# Designing a minibinder against toxin CcdB

The target is toxin CcdB from Devosia.

Target sequence: MAQFDVYHVDGTLLLDIQTDLLGLFPSRLVAPLRKQDIELSPHHRLNPRLTVLGEPHVLVIQHLSAVRTSILGRPVDNLDRYYDEIKSAYDMIFNGF

Starting binder sequence: SKKERAIRIAERKGKIYAKDNPEDVKRLVRLIEENDSDEDLLQALQEMAEEVPFPVATVVLLVAQFMAN

The predicted pose of the binder on its target:
Amino acid sequence: MAQFDVYHVDGTLLLDIQTDLLGLFPSRLVAPLRKQDIELSPHHRLNPRLTVLGEPHVLVIQHLSAVRTSILGRPVDNLDRYYDEIKSAYDMIFNGF
Amino acid sequence: SKKERAIRIAERKGKIYAKDNPEDVKRLVRLIEENDSDEDLLQALQEMAEEVPFPVATVVLLVAQFMAN
Repeated sequence: MAQFDVYHVDGTLLLDIQTDLLGLFPSRLVAPLRKQDIELSPHHRLNPRLTVLGEPHVLVIQHLSAVRTSILGRPVDNLDRYYDEIKSAYDMIFNGF
Repeated sequence: SKKERAIRIAERKGKIYAKDNPEDVKRLVRLIEENDSDEDLLQALQEMAEEVPFPVATVVLLVAQFMAN
């Protein structure tokens, strides 16, 4: 379980945003990854387009939620290669989105 | 200050993610105010995250992630 691991939970892809410094917390902070062909957002920095499992997705950072660590299985991908894009989107949440 | 910013995060994000739990958000703000060190606050946030509804836990984790950096 590491920051930016991707999990498939109940038909939804969830990106783990939580810093590894909070590894003992009982919950993980996650946001959904949705296939790009469903929704277009004008805010490419807020909702970055990322390739997950070989297919284009959009990170919907605004839909952050806590989930219990115990419901997360094995990760299916990791998006550390998109660190800058994910961090930019996350920081925008604190700047008024 | 870092504490003042953490309080602002709790209040603003509480209105977005925990809008139906205003008393839990007030409790989170009091917790931030009452803990003088980052280490003590992070421990208290970890304990609170176990006890609250998931919308409140989302805000608790946002504060914890800010404090850990």

Every structure and every change in binding we discuss is computed, and none has been measured.

## The first and fourth helices

We begin with Tyr17Phe+Ala64Val, and computed binding goes down sharply. In the binder's first helix, Tyr17 hydrogen-bonds to the backbone of target Gln62 and rests against target Leu64. Phenylalanine keeps that packing and reaches target Ile93, but it has no hydroxyl to make the bond. In the fourth helix, Val64 meets target Leu22 and Phe25, just as alanine does. The missing bond or the added bulk could be responsible, and this step cannot separate them.

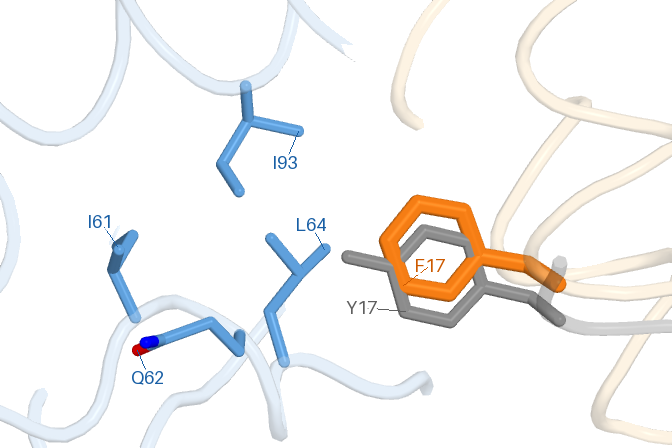
Tyr17Phe beside target Gln62, Leu64 and Ile93, with the old side chain in gray, the new one in orange and target residues in blue. Here and below, any dashes link polar atoms that lie close in one sampled model; the text counts only contacts that most of the models share.

Next comes Gln65Tyr, which is predicted to weaken binding greatly. This fourth-helix glutamine hydrogen-bonds to the backbone of target Ile17 and Thr19 while lying against Gln18, Thr19 and Tyr90. With tyrosine, the binder cannot be placed reliably, so we can only suspect that the rigid ring is too large for the site.

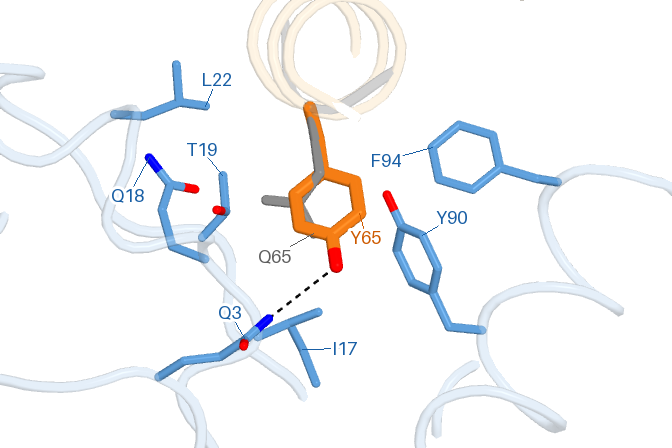
Gln65Tyr among target Ile17, Gln18, Thr19 and Tyr90.

With Leu62Phe, one turn away, predicted affinity is much lower. The leucine sits among target Leu29, Tyr90 and Phe94, and the ring trades Leu29 for target Leu64 and Ile93. Meanwhile, binder Tyr17 loses both its hydrogen bond and its packing, which suggests that the larger residue disturbs its neighbors. The starting design remains the current lead.

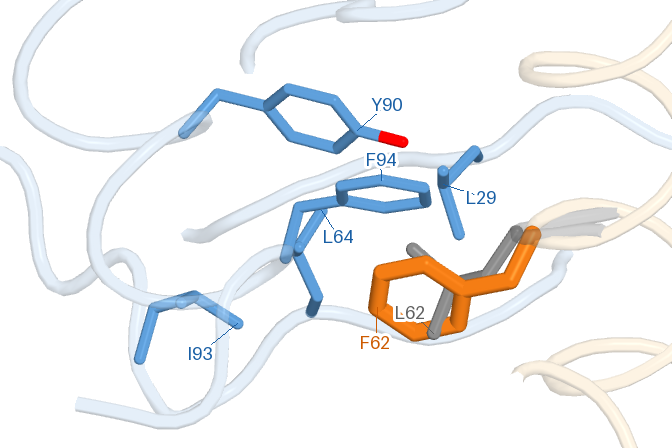
Leu62Phe with target Leu29, Leu64, Tyr90, Ile93 and Phe94.

## Along the target's Ile17 to Pro26 loop

Now take Gln46Met+Ala68Val. This pair is predicted to improve binding, and it becomes the current lead. In the third helix, Met46 gives up glutamine's hydrogen bond to the backbone of target Leu24 but stays against Leu24 and Phe25. Near the binder's C-terminus, Val68 keeps alanine's partners, target Leu21 and Leu22. Both mutations offer more nonpolar surface to a greasy loop, a plausible benefit that we cannot assign to either alone.

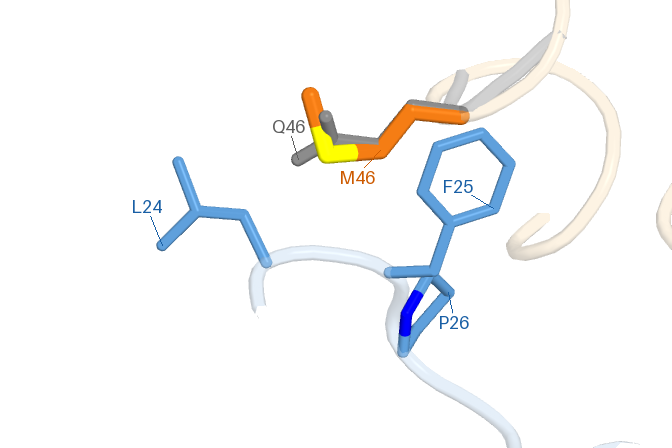
Gln46Met alongside target Leu24, Phe25 and Pro26.

Adding Leu62Phe+Gln65Met leaves computed binding about the same, so neither is kept. Phe62 again loses target Leu29, and binder Tyr17 again loses its contacts. Met65 forgoes glutamine's backbone hydrogen bonds but nestles against target Ile17, Gln18, Thr19, Leu22 and Tyr90. Binder Arg12 and Lys13 also gain bonds to the backbone of target Asn95 and Phe94, respectively. Methionine may offset the ring's cost, although the current lead has also changed since we saw Leu62Phe alone.

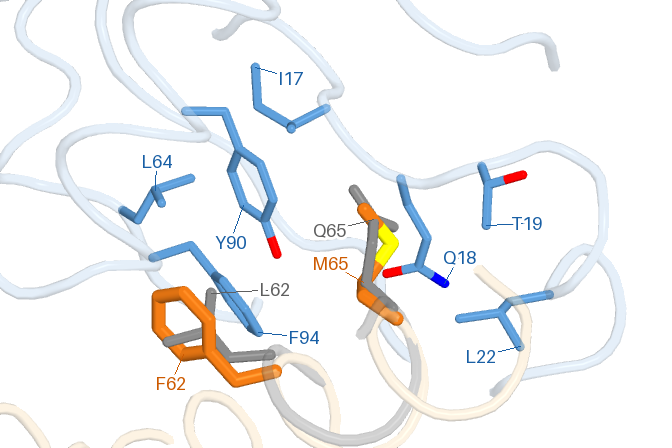
Leu62Phe+Gln65Met amid target Ile17, Gln18, Thr19, Leu22, Leu64, Tyr90 and Phe94.

## Around target Arg68 and Phe97

The Phe54Asp variant is predicted to bind more tightly, and we carry it forward. At this fourth-helix position, phenylalanine leans on target Ala66 and Arg68. Aspartate replaces that packing with a salt bridge to Arg68, so a negative charge appears to suit this positively charged spot better than a ring does.

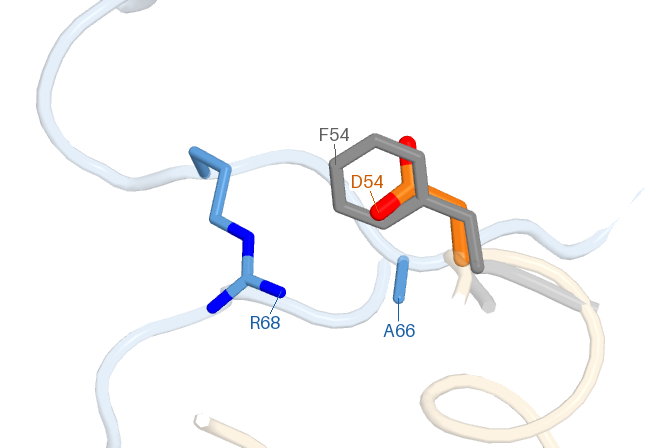
Phe54Asp next to target Ala66 and Arg68.

With Lys13Ala, computed binding goes up again, and this mutation also joins the current lead. The lysine's hydrogen bond to the backbone of target Ile93 disappears, and alanine touches Phe97, the target's terminal residue. Binder Ile9 and Leu62 now reach that ring too, while binder Gln65 picks up target Leu22. Removing a long, charged side chain probably makes room for Phe97 to settle against the first helix.

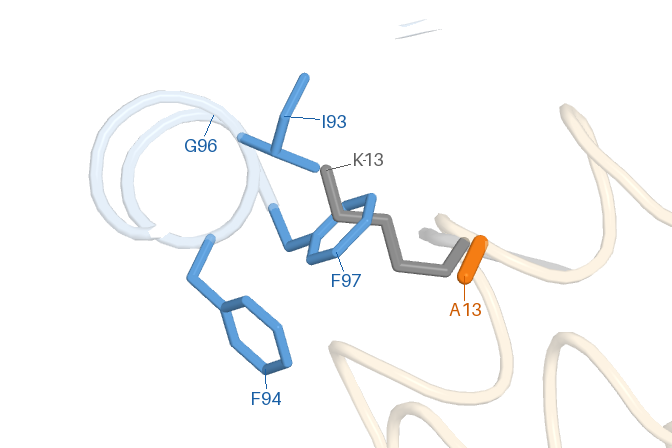
Lys13Ala near target Ile93, Phe94, Gly96 and Phe97.

The next step, Ala13Gly+Asn21Tyr, makes no appreciable difference to predicted affinity and is set aside. Glycine only grazes target Phe97, and binder loop position 21 has no lasting target contact with either side chain. Binder Gln65 also loses its contact with target Leu22 and a hydrogen bond to Tyr90. The result fits the idea that space at position 13 matters more than alanine's methyl group.

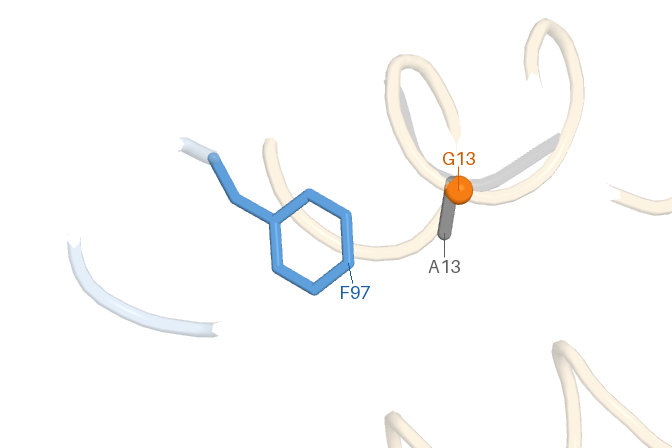
Ala13Gly beside target Phe97.

## Around target Phe25

Leu42Ile, in the third helix, is predicted to impair binding. Leucine only brushes target Leu22 and Phe25, whereas isoleucine makes fuller contact with Phe25, and binder Gln65 loses touch with target Leu22. Branching close to the backbone may suit this helix less well, but the contacts offer no clear explanation.

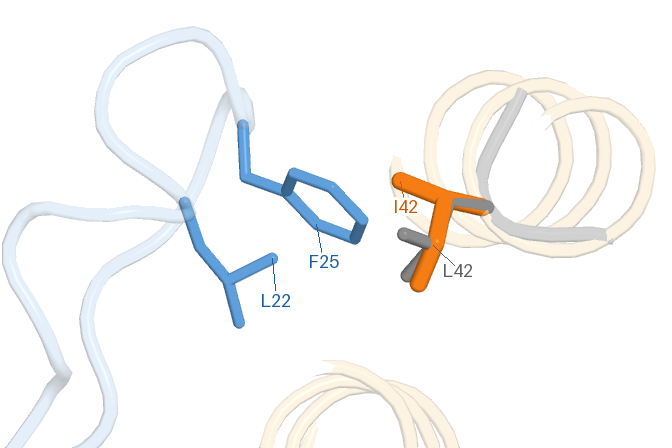
Leu42Ile with target Leu22 and Phe25.

For Leu61Asp, computed binding goes down steeply. This fourth-helix leucine lies at the heart of the interface, against target Phe25, Ser27, Arg28, Leu29 and Ala66. Aspartate holds none of them, and the binder also loses backbone hydrogen bonds to target Arg68 and the contact between its Leu62 and target Phe94. Burying a charge is costly, which likely explains why aspartate fares so differently here and at position 54.

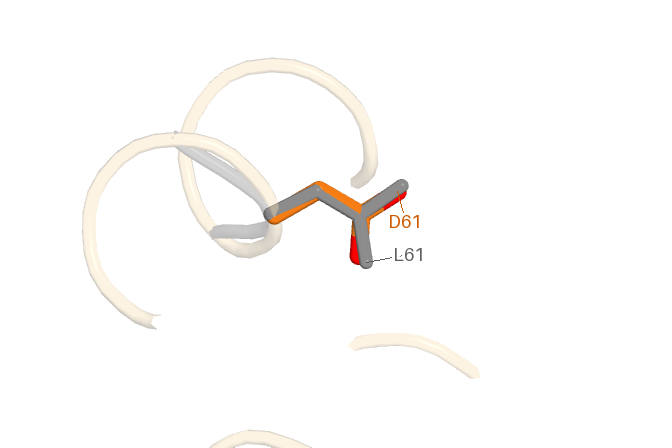
Leu61Asp, with the earlier binder superimposed on the new pose.

## The flanking first and third helices

Arg8Glu leaves predicted affinity essentially unchanged, and the current lead stands. Arginine lies against target Phe97, while glutamate scarcely reaches it. Since even a charge reversal is tolerated, this first-helix contact seems to contribute little.

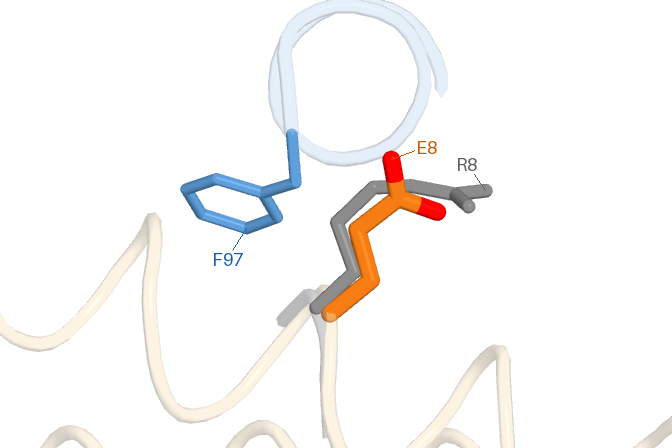
Arg8Glu near target Phe97.

Further along that helix, Tyr17Leu is predicted to weaken binding severely. Leucine keeps neither the hydrogen bond to the backbone of target Gln62 nor the packing against target Leu64, and binder Arg8 and Ile9 let go of target Phe97. Both replacements of Tyr17 lose the same bond, suggesting that tyrosine's reach and hydroxyl help to anchor the helix.

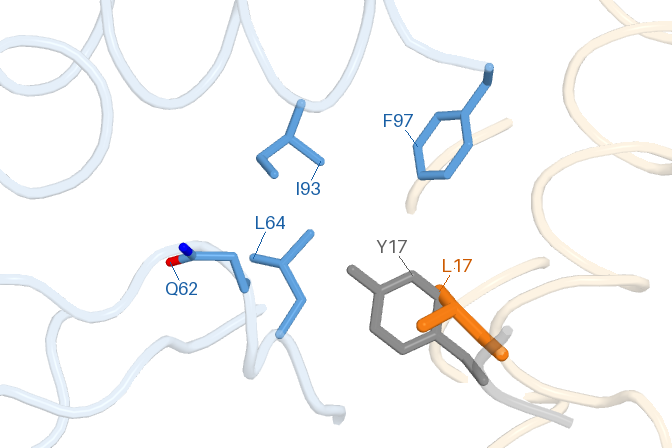
Tyr17Leu with target Gln62, Leu64, Ile93 and Phe97.

In the third helix, Glu50Gln leaves computed binding roughly level and is not adopted. Both side chains rest on target Pro26. The hydrogen bond from this position's backbone to target Arg68 drops out, while binder Leu61 gains contact with target Gln18. The negative charge here appears dispensable.

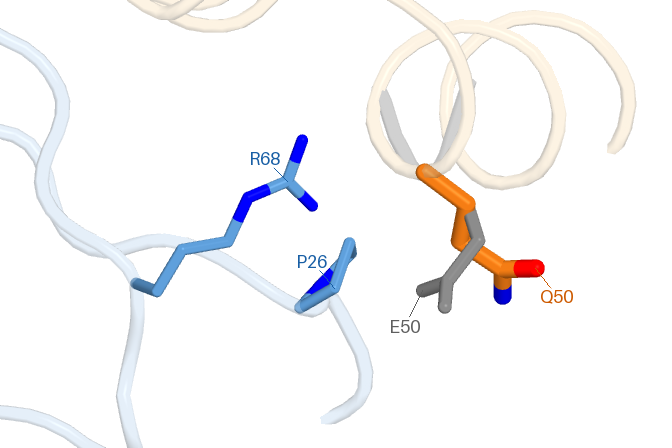
Glu50Gln beside target Pro26 and Arg68.

With Arg12Phe+Ala49Tyr, the design is predicted to bind far more weakly. Binder position 12 shifts from target Phe97 to Ile93 and Phe94. Tyr49 keeps target Pro26 and adds Phe25 and a hydrogen bond to Ser27, but loses alanine's backbone bond to target Arg68. Binder Ala13, Leu45 and Glu50 also part from target Phe97, Phe25 and Pro26, respectively. One or both rings may be making new contacts at the expense of the existing fit.

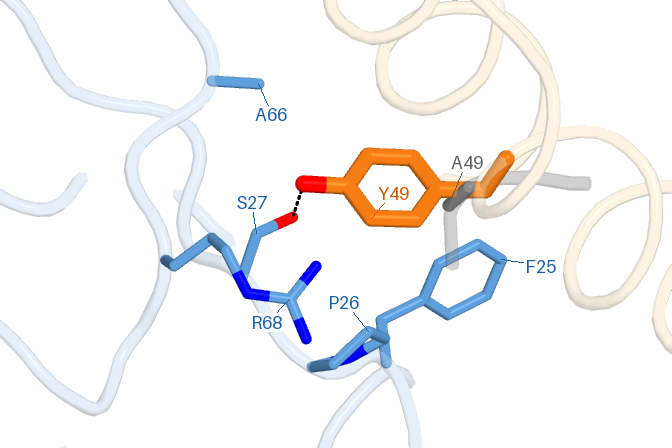
Ala49Tyr among target Phe25, Pro26, Ser27, Ala66 and Arg68.

## The fourth helix and its surroundings

Leu62Lys sends computed binding far down. In the current lead, this leucine is surrounded by target Leu29, Leu64, Tyr90, Phe94 and Phe97. The lysine variant has no dependable bound arrangement, presumably because such a hydrophobic pocket cannot compensate for stripping water from a charge.

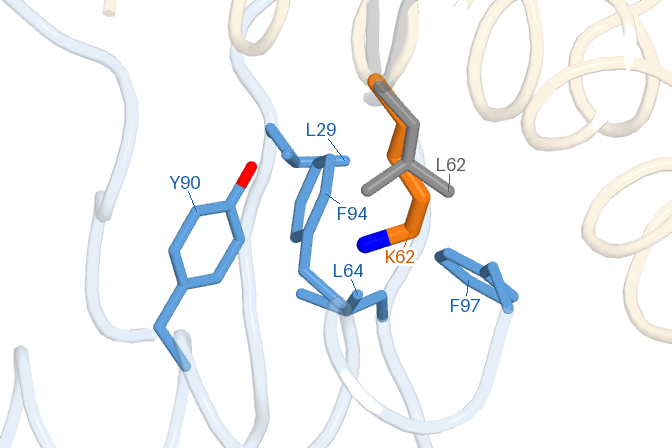
Leu62Lys, overlaid on the earlier design's pose, with target Leu29, Leu64, Tyr90, Phe94 and Phe97.

After Ala64Arg, predicted affinity is likewise much lower. The small alanine fits against target Leu22 and Phe25, where a long, charged arginine probably finds neither room nor a partner. The variant's placement is too uncertain for us to read new contacts.

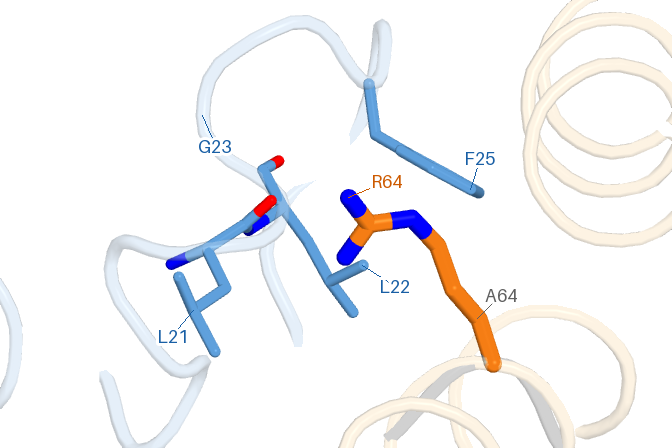
Ala64Arg, overlaid on the earlier design's pose, with target Leu21, Leu22, Gly23 and Phe25.

Now consider Thr58Val+Leu61Met, which is predicted to impair binding. Valine keeps threonine's contacts with target Leu64 and Ser65 and adds packing against Leu29 and Ala66, but it cannot hydrogen-bond to the Ala66 backbone. Met61 retains all of leucine's partners. Nearby, binder Ala49 gains target Phe25 and loses its backbone bond to Arg68. The missing hydroxyl is a reasonable suspect, though methionine's shape and flexibility may also matter.

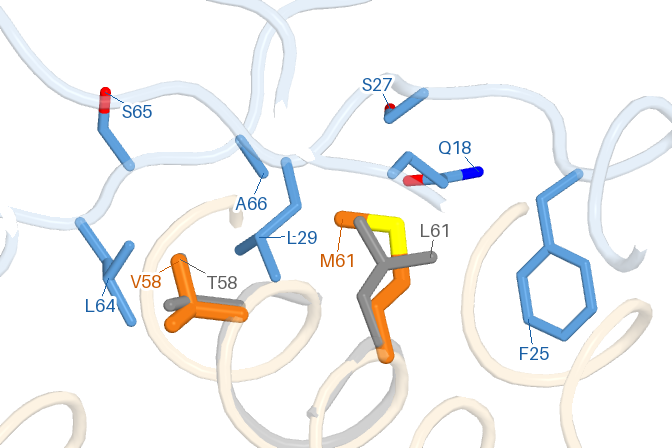
Thr58Val+Leu61Met against target Phe25, Ser27, Leu29, Leu64, Ser65 and Ala66.

With Met46Gln+Met67Ala, computed binding goes down a long way. The restored Gln46 regains its bond to the backbone of target Leu24 and still touches Leu24 and Phe25. Binder position 67 has no persistent target contact before or after. Elsewhere, binder Phe66 gains target Tyr90, but binder Ile9, Ala13 and Thr58 lose target Phe94, Phe97 and Leu64, respectively. The reversion may undo an earlier gain, or Met67 may support the binder's own fold.

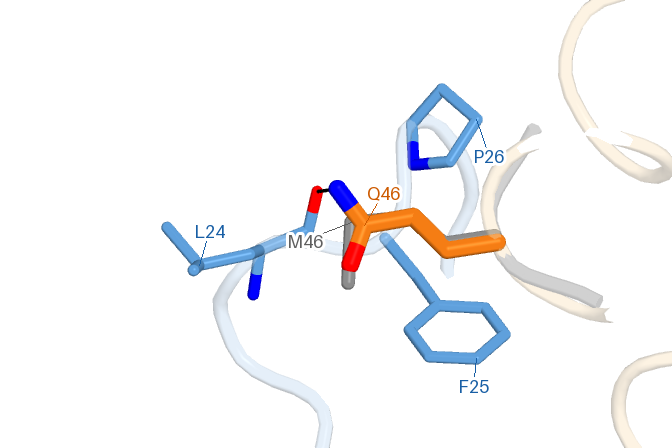
Met46Gln alongside target Leu24, Phe25 and Pro26.

## The interface as a whole

The best design carries Lys13Ala+Gln46Met+Phe54Asp+Ala68Val, and its predicted affinity is much higher than that of the starting design.

Final binder sequence: SKKERAIRIAERAGKIYAKDNPEDVKRLVRLIEENDSDEDLLQALMEMAEEVPDPVATVVLLVAQFMVN

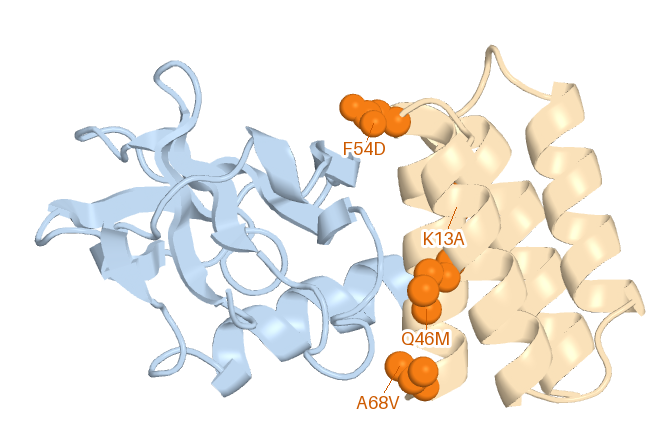
The final complex, with the target in pale blue, the binder in pale orange and the side chains that differ from the start as orange spheres.

So what does this target want? The predictions favor a fourth helix with leucines at binder positions 61 and 62, facing the hydrophobic surface around target Phe25, Leu29, Tyr90 and Phe94, and a small alanine at binder position 64. Around that core, they favor binder Tyr17, Thr58 and Gln65, whose side chains hydrogen-bond to the target's backbone, although methionine at 65 is tolerated alongside Phe62.

At the edges, they favor a small residue at binder position 13 that leaves room for target Phe97, and nonpolar residues at 46 and 68, supported as a pair. They also prefer aspartate at 54, near target Arg68, though that salt bridge is not among the final model's steady contacts. Binder positions 8 and 50 appear more forgiving.

The predictions argue against charges at binder positions 61, 62 and 64, tyrosine at 65, phenylalanine at 62 on its own, and replacing Tyr17. They also give reason to be wary of large rings that add contacts while displacing those already in place.